The starting design was a nanobody (VHH) directed against the NADH dehydrogenase delta subunit from Pseudomonadota; the target sequence may represent one domain of that protein. All structures were computed, and gains or losses in binding were likewise calculated rather than measured.

Target: MMHARVAALAALALVAGCGLPPQGVTQQDIALYDAAAASLGCSMVTEPDYLAAEIQTGLERQQLLDITAYKLSSGGAVRLPDGGVKLTTGACA

Starting design: QVQLVESGGGLVQVGGSLRLSCVVSGSVSSKSWIGWYRQAPGKRREMVADIFSGSIIDYAGSVKGRFTISRDNAKKTSYLQMNNVKPEDTGVYYCRLLGYGDYWGQGTQVTVSS

Here is the predicted structure of the unmutated complex.
């Protein structure tokens, strides 16, 4: 029992260290991004995808680009052959 | 207006090296994606390498360890260093900028000869 609790605490610490959002981006902003991407089929590839996401989320283009980069670096998205990303978190998991 | 101009394409021997350049003219944010894509005859255009802000870099599995993307924001230029080239690297190479818009260059031909 004691070893399992220690392992869980260690895992939580690692997850917390990896889960920090980009500067100027809140967790709510990331949730809005996730919902927009889900409505687009879980992929962010082309200019129309980003235009639709801007309209749906109210976020600036720079914030959306920062979140895409964050998703790739944190393992919340994978690269597609056409150069876009496919989300693996939220409704897209 | 944003324009992208690729250069450095040409004929290269199998196992050789080639360096591509992409110069971006116009206003561009440092927080943008600059990517290299390629299209072989009869194939879909595919991502080769991508760089965000100069620090987040991704490669297609087929080029990882052989190609290196870099970016000089002061010169508004991206480079693709292609080492140990293979016949399957033959194609038209395009530069892409995704920022306050999604822009493509006209492409530069790379041909790998045996």
């Amino acid at each position: 029992m004691m070893h399992a609790r220690v392992a869980a605490l260690a895992a939580l610490a690692l997850v917390a260290g990896c889960g920090l959002p980009p500067q100027g981006v809140t967790q709510q902003d990331i949730a809005l991004y996730d919902a927009a991407a889900a409505s687009l089929g879980c992929s962010m590839v082309t200019e129309p995808d980003y235009l639709a996401a801007e309209i749906q989320t109210g976020l600036e283009r720079q914030q959306l680009l920062d979140i895409t980069a964050y998703k790739l670096s944190s393992g919340g998205a994978v690269r597609l052959p056409d150069g876009g990303v496919k989300l693996t978190t939220g409704a897209c998991a | 207006q944003v324009q992208l101009v690729e250069s450095g394409g040409g004929l290269v021997q199998v196992g050789g090296s080639l360096r591509l350049s992409c110069v971006v003219s116009g206003s561009v944010s440092s927080k943008s994606w600059i990517g290299w894509y390629r299209q072989a005859p009869g194939k879909r255009r595919e991502m080769v390498a991508d760089i965000f802000s100069g620090s987040i870099i991704d490669y297609a599995g087929s080029v990882k360890g052989r190609f290196t993307i870099s970016r000089d924001n002061a010169k508004k230029t991206s480079y693709l260093q292609m080492n140990n080239v293979k016949p399957e690297d033959t194609g038209v190479y395009y530069c892409r900028l995704l920022g306050y818009g999604d822009y493509w260059g006209q492409g530069t031909q790379v041909t790998v000869s045996s």

Residues are numbered sequentially along each chain, not by an antibody scheme. The binder's Trp33, Phe52 and Ile56 covered a helical face of the target bearing Leu65, Ala69 and Leu72, while Ser29 and Lys31 met the target's Gln62 and Asp66. Binder Asp50 and Asp58 formed salt bridges with target Arg79, and framework residues Tyr37 and Met47 lay against the stretch from Arg79 to Gly83. CDR3 reached the target's Val45, Glu47, Tyr50, Arg61 and Leu65. Each trial mutated the baseline, the best design up to that point.

## Trial 1

R96Q weakened the modelled interaction. Arg96 in CDR3 had hydrogen-bonded to the backbone of target Val45. The shorter, neutral glutamine may not reach it, but the variant could not be placed reliably, leaving the cause uncertain.

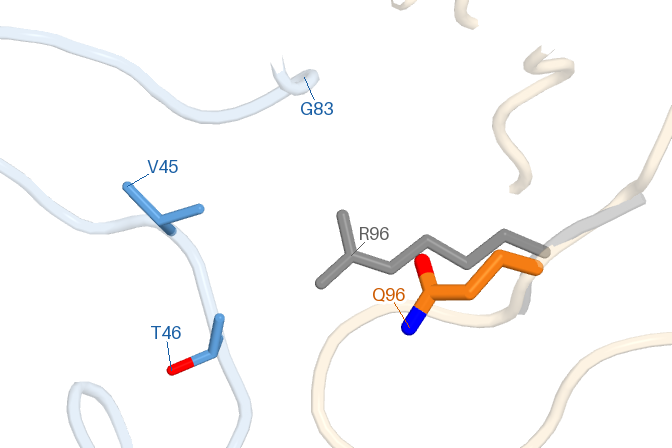
R96Q overlaid on the baseline pose near target Val45, Thr46 and Gly83, with the old side chain gray, the new one orange and target residues blue. These views use one predicted model apiece and draw its polar contacts as dashes; only those that persist from model to model count as bonds in the text.

## Trial 2

K31R, in CDR1, was strongly favored by the calculation and became the baseline. Arginine retained lysine's salt bridge with target Asp66 and its backbone hydrogen bond to Gln62, but now leaned against Gln62 instead of Asp66. Its broad guanidinium group may serve both neighbors better. Binder Leu98 lost contact with target Leu65.

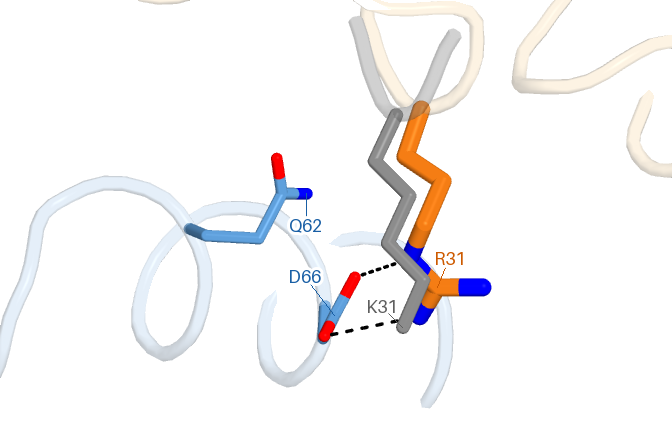
K31R beside target Gln62 and Asp66.

## Trial 3

G99N/Y100H underperformed in silico and was dropped. Both CDR3 positions still engaged target Arg61, 99 through its backbone and 100 through packing, and binder Leu98 regained Leu65. The contacts did not explain the decline, nor could it be assigned to either mutation.

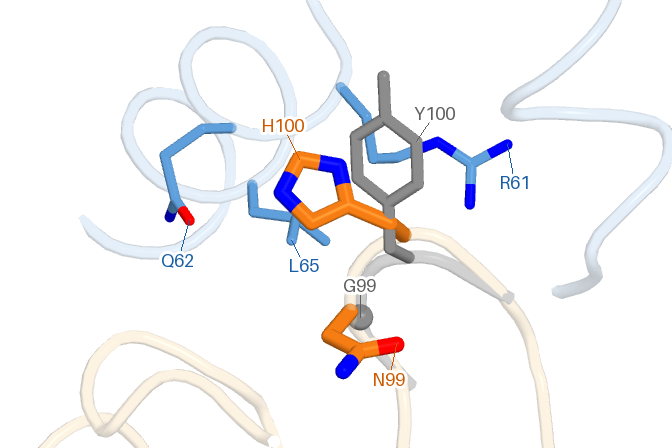
G99N/Y100H with target Arg61, Gln62 and Leu65.

## Trial 4

With G99D, the modelled interaction became weaker. The backbone bond to target Arg61 persisted and binder Leu98 touched Leu65 again, but binder Asp102 now sat close to the similarly charged target Glu47. That repulsion may have contributed, and the baseline stood.

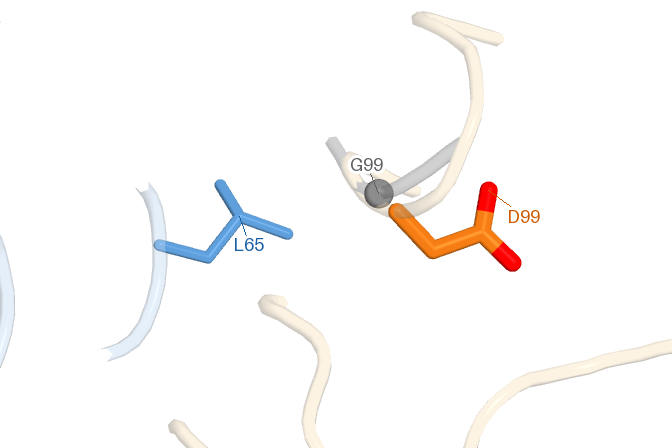
G99D near target Leu65.

## Trial 5

W33F/G99S outperformed the baseline in silico and replaced it. Where Trp33 had touched target Ala69 and Leu72, Phe33 also reached Leu65 and Thr68, suggesting that the smaller ring fitted this largely nonpolar face better. Ser99 kept the backbone bond to target Arg61, binder Tyr100 added another, and Leu98 returned to Leu65. Neither mutation was tested alone.

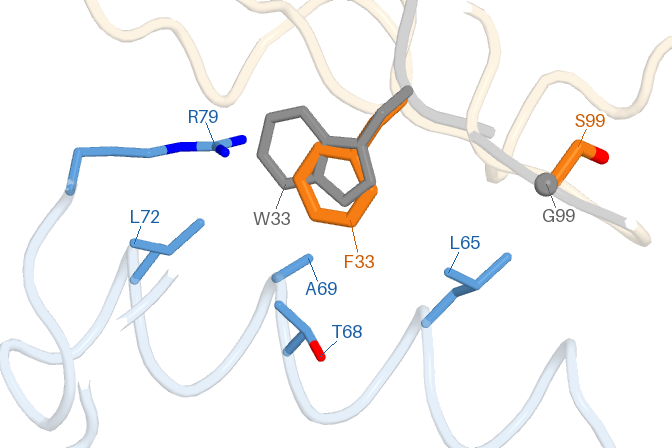
W33F/G99S with target Leu65, Thr68, Ala69, Leu72 and Arg79.

## Trial 6

The calculation strongly disfavored R31Y/D102S. Tyrosine cannot reproduce Arg31's salt bridge with target Asp66, and serine replaced an aspartate that had rested against target Glu47 and hydrogen-bonded to its backbone. Either change could have mattered; no dependable binding geometry emerged to distinguish them.

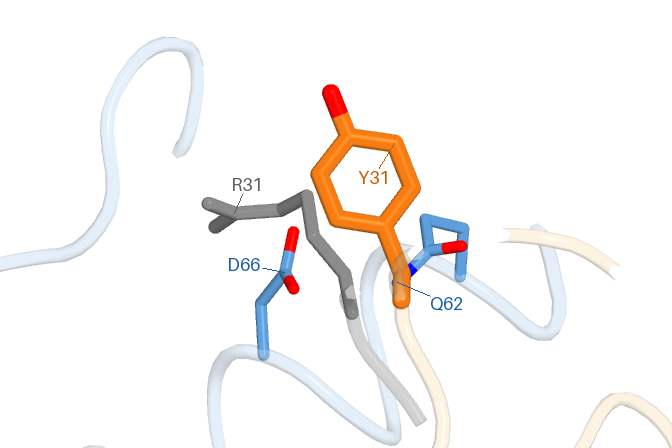
R31Y overlaid on the baseline pose beside target Gln62 and Asp66.

## Trial 7

L98F/Y100R gave a weaker modelled interaction. Phe98 kept leucine's contacts with target Tyr50 and Leu65 and added Glu47, while Arg100 preserved the backbone bond to Arg61. However, binder Arg96 and Asp102 lost their hydrogen bonds to the backbone of target Val45 and Glu47, respectively. The pair may have displaced CDR3, and was not retained.

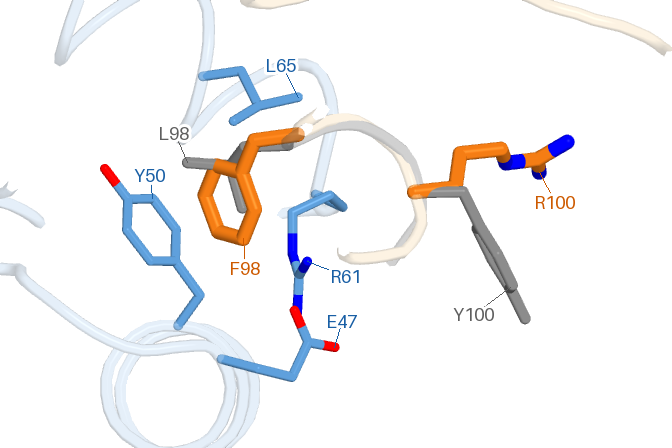
L98F/Y100R among target Glu47, Tyr50, Arg61 and Leu65.

## Trial 8

I56V left the modelled interaction essentially unchanged. In the baseline, this CDR2 isoleucine lay against target Ala69 and Ser73; valine, one carbon smaller, only grazed them and Leu72. Close packing here apparently contributed little. Ile56 was kept.

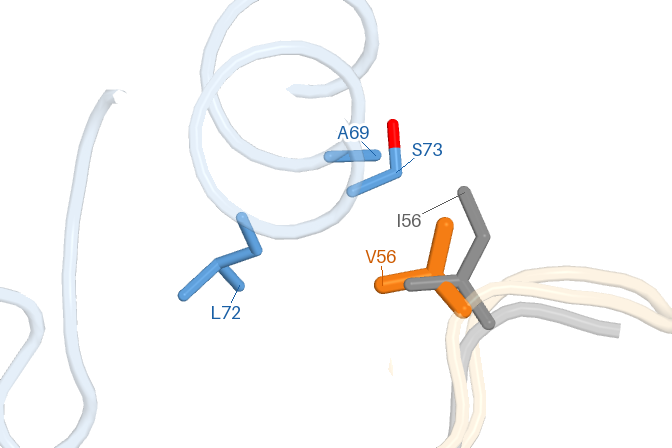
I56V opposite target Ala69, Leu72 and Ser73.

## Trial 9

S99Y strengthened the modelled interaction and was carried forward. Tyr99 made the same backbone bond to target Arg61 as serine. Its neighbor Tyr100 gave up its own backbone bond to Arg61, instead lying against target Gln62 and hydrogen-bonding to that residue's backbone, while binder Ser29 lost its bond to Gln62. The benefit may therefore have been indirect, through loop positioning.

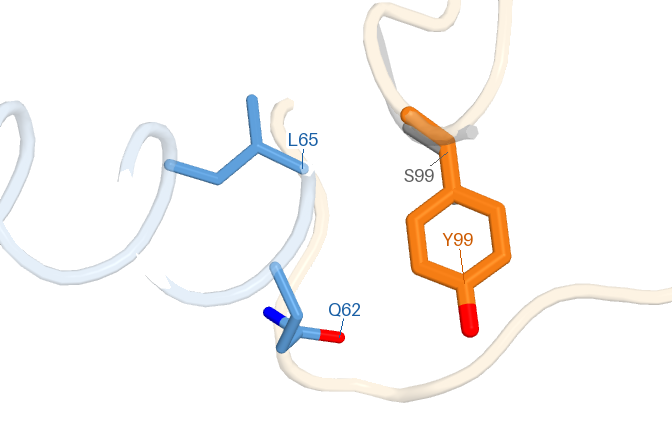
S99Y near target Gln62 and Leu65.

## Trial 10

I56Y/G101I was disfavored by the calculation. Tyr56 exchanged target Ala69 and Ser73 for Leu72 and a hydrogen bond to Arg79, while binder Asp58 lost its salt bridge to that arginine. Ile101 pressed against target Glu47, which glycine had scarcely approached, and binder Tyr100 left Gln62. Added bulk at either site may have disturbed neighboring contacts.

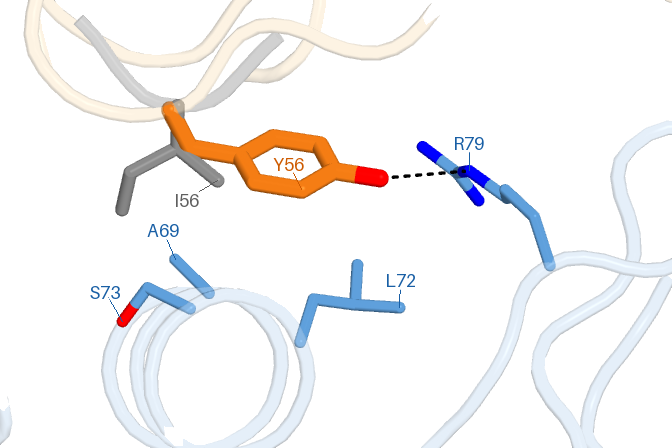
I56Y with target Ala69, Leu72, Ser73 and Arg79.

## Trial 11

G101D underperformed the baseline in silico. It placed a carboxylate near target Glu47, and binder Asp102 lost its bond to that residue's backbone. Binder Tyr100 traded its Gln62 contacts for a backbone bond to Arg61. Repulsion was a plausible cause, although the preceding trial left open that any sizable side chain fits poorly here.

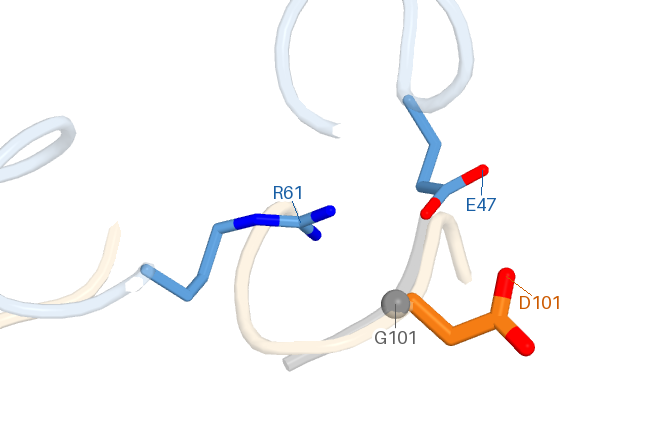
G101D near target Glu47 and Arg61.

## Trial 12

Y99R made the modelled interaction much weaker. The backbone bond to target Arg61 survived, but binder Tyr100 lost Gln62 and Asp102 no longer hydrogen-bonded to Glu47. A flexible, charged side chain apparently could not support the loop as tyrosine had.

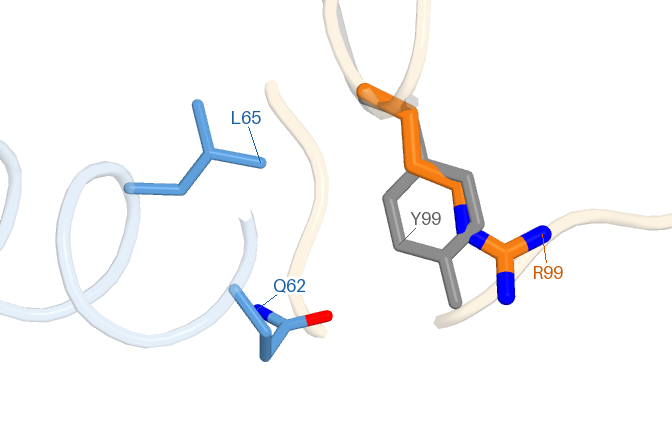
Y99R near target Gln62 and Leu65.

## Trial 13

Y99V was also strongly disfavored by the calculation. The same Tyr100 and Asp102 interactions disappeared, although binder Ser29 recovered its bond to target Gln62. Every residue tried at 99 kept the backbone bond to target Arg61, so the differences probably arose from side-chain shape and its effect on CDR3. Tyr99 stayed.

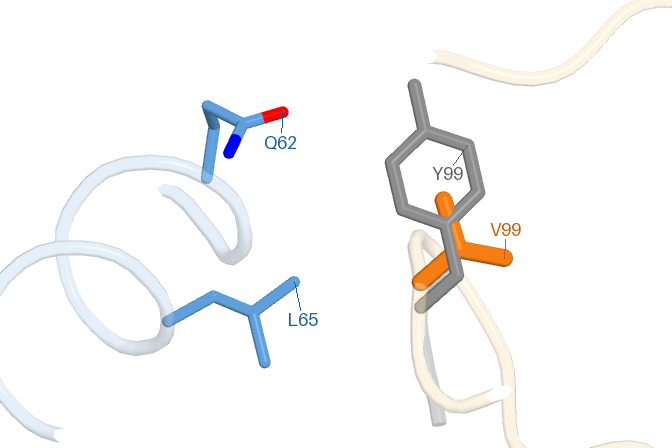
Y99V near target Gln62 and Leu65.

## Trial 14

F52Y performed about as well as the baseline in silico and was not adopted. The CDR2 ring stayed on target Ala69, lost Leu65 and gained a hydrogen bond to Asp66. The polar gain may have offset the lost packing.

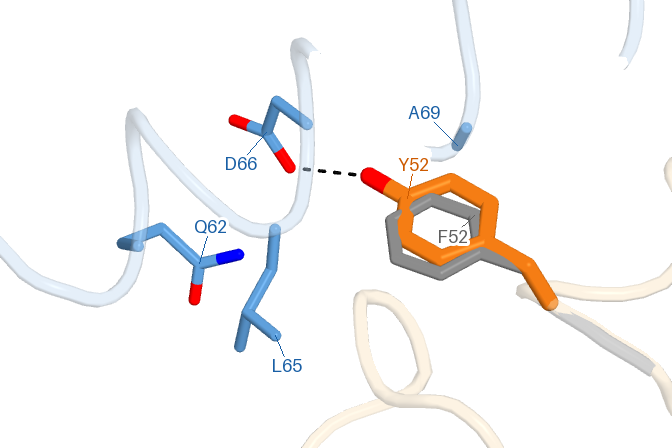
F52Y with target Gln62, Leu65, Asp66 and Ala69.

## Trial 15

With F33Y, the modelled interaction weakened sharply. Phe33 had nestled among target Leu65, Thr68, Ala69 and Leu72, whereas tyrosine merely brushed Leu65 and Gly83. Binder Phe52 picked up Thr68 and Leu72, but Ile56, Leu98 and Tyr100 all lost interactions. The hydroxyl was probably hard to accommodate on this nonpolar patch.

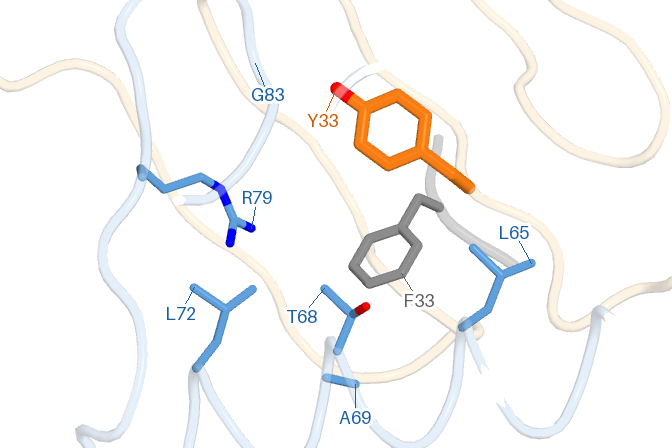
F33Y with target Leu65, Thr68, Ala69, Leu72, Arg79 and Gly83.

## Trial 16

Y100E was roughly neutral in the calculation, and Tyr100 was kept. Glutamate made only marginal contact with target Glu47 and Arg61, giving up tyrosine's packing against Arg61 and Gln62 and its hydrogen bond. Those interactions thus seemed dispensable, casting doubt on them as the explanation for Tyr99's advantage.

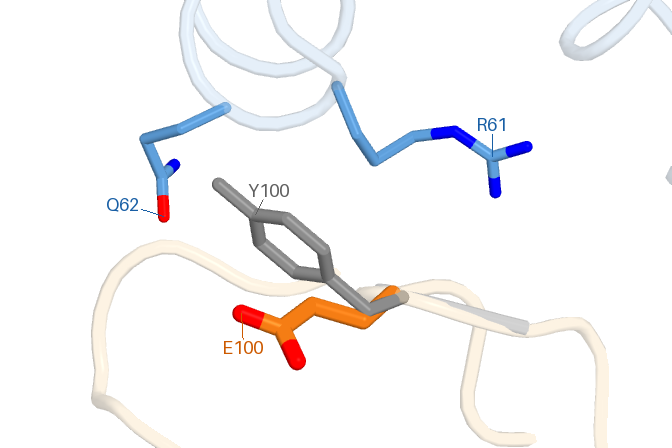
Y100E near target Arg61 and Gln62.

## Final design and target preferences

The best design, from trial 9, carried K31R/W33F/G99Y. It far outperformed the start in silico, and its interface was predicted with confidence.

Final design: QVQLVESGGGLVQVGGSLRLSCVVSGSVSSRSFIGWYRQAPGKRREMVADIFSGSIIDYAGSVKGRFTISRDNAKKTSYLQMNNVKPEDTGVYYCRLLYYGDYWGQGTQVTVSS

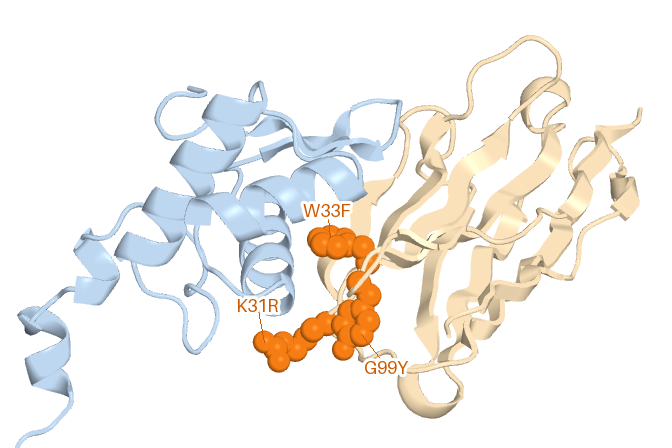
The final complex, with the target pale blue, the binder pale orange and side chains differing from the start as orange spheres.

The predictions favored arginine at binder position 31, facing target Gln62 and Asp66; phenylalanine at 33, on the patch from Leu65 to Leu72; and tyrosine at 99, with its backbone bonded to Arg61. They supported retaining Arg96 opposite target Val45, Gly101 near Glu47 and, less directly, Leu98 and Asp102. The binder's Asp50 and Asp58, paired with target Arg79, and its framework Tyr37 and Met47 also carried the interface but were never varied. Tyrosine at 52, valine at 56 and glutamate at 100 were each tolerated. The changes to avoid, according to the calculations, were a ring hydroxyl at 33, glutamine at 96, aspartate at 99 or 101, and arginine or valine at 99, along with CDR3 changes that broke the hydrogen bonds to the backbone of target Val45 and Glu47.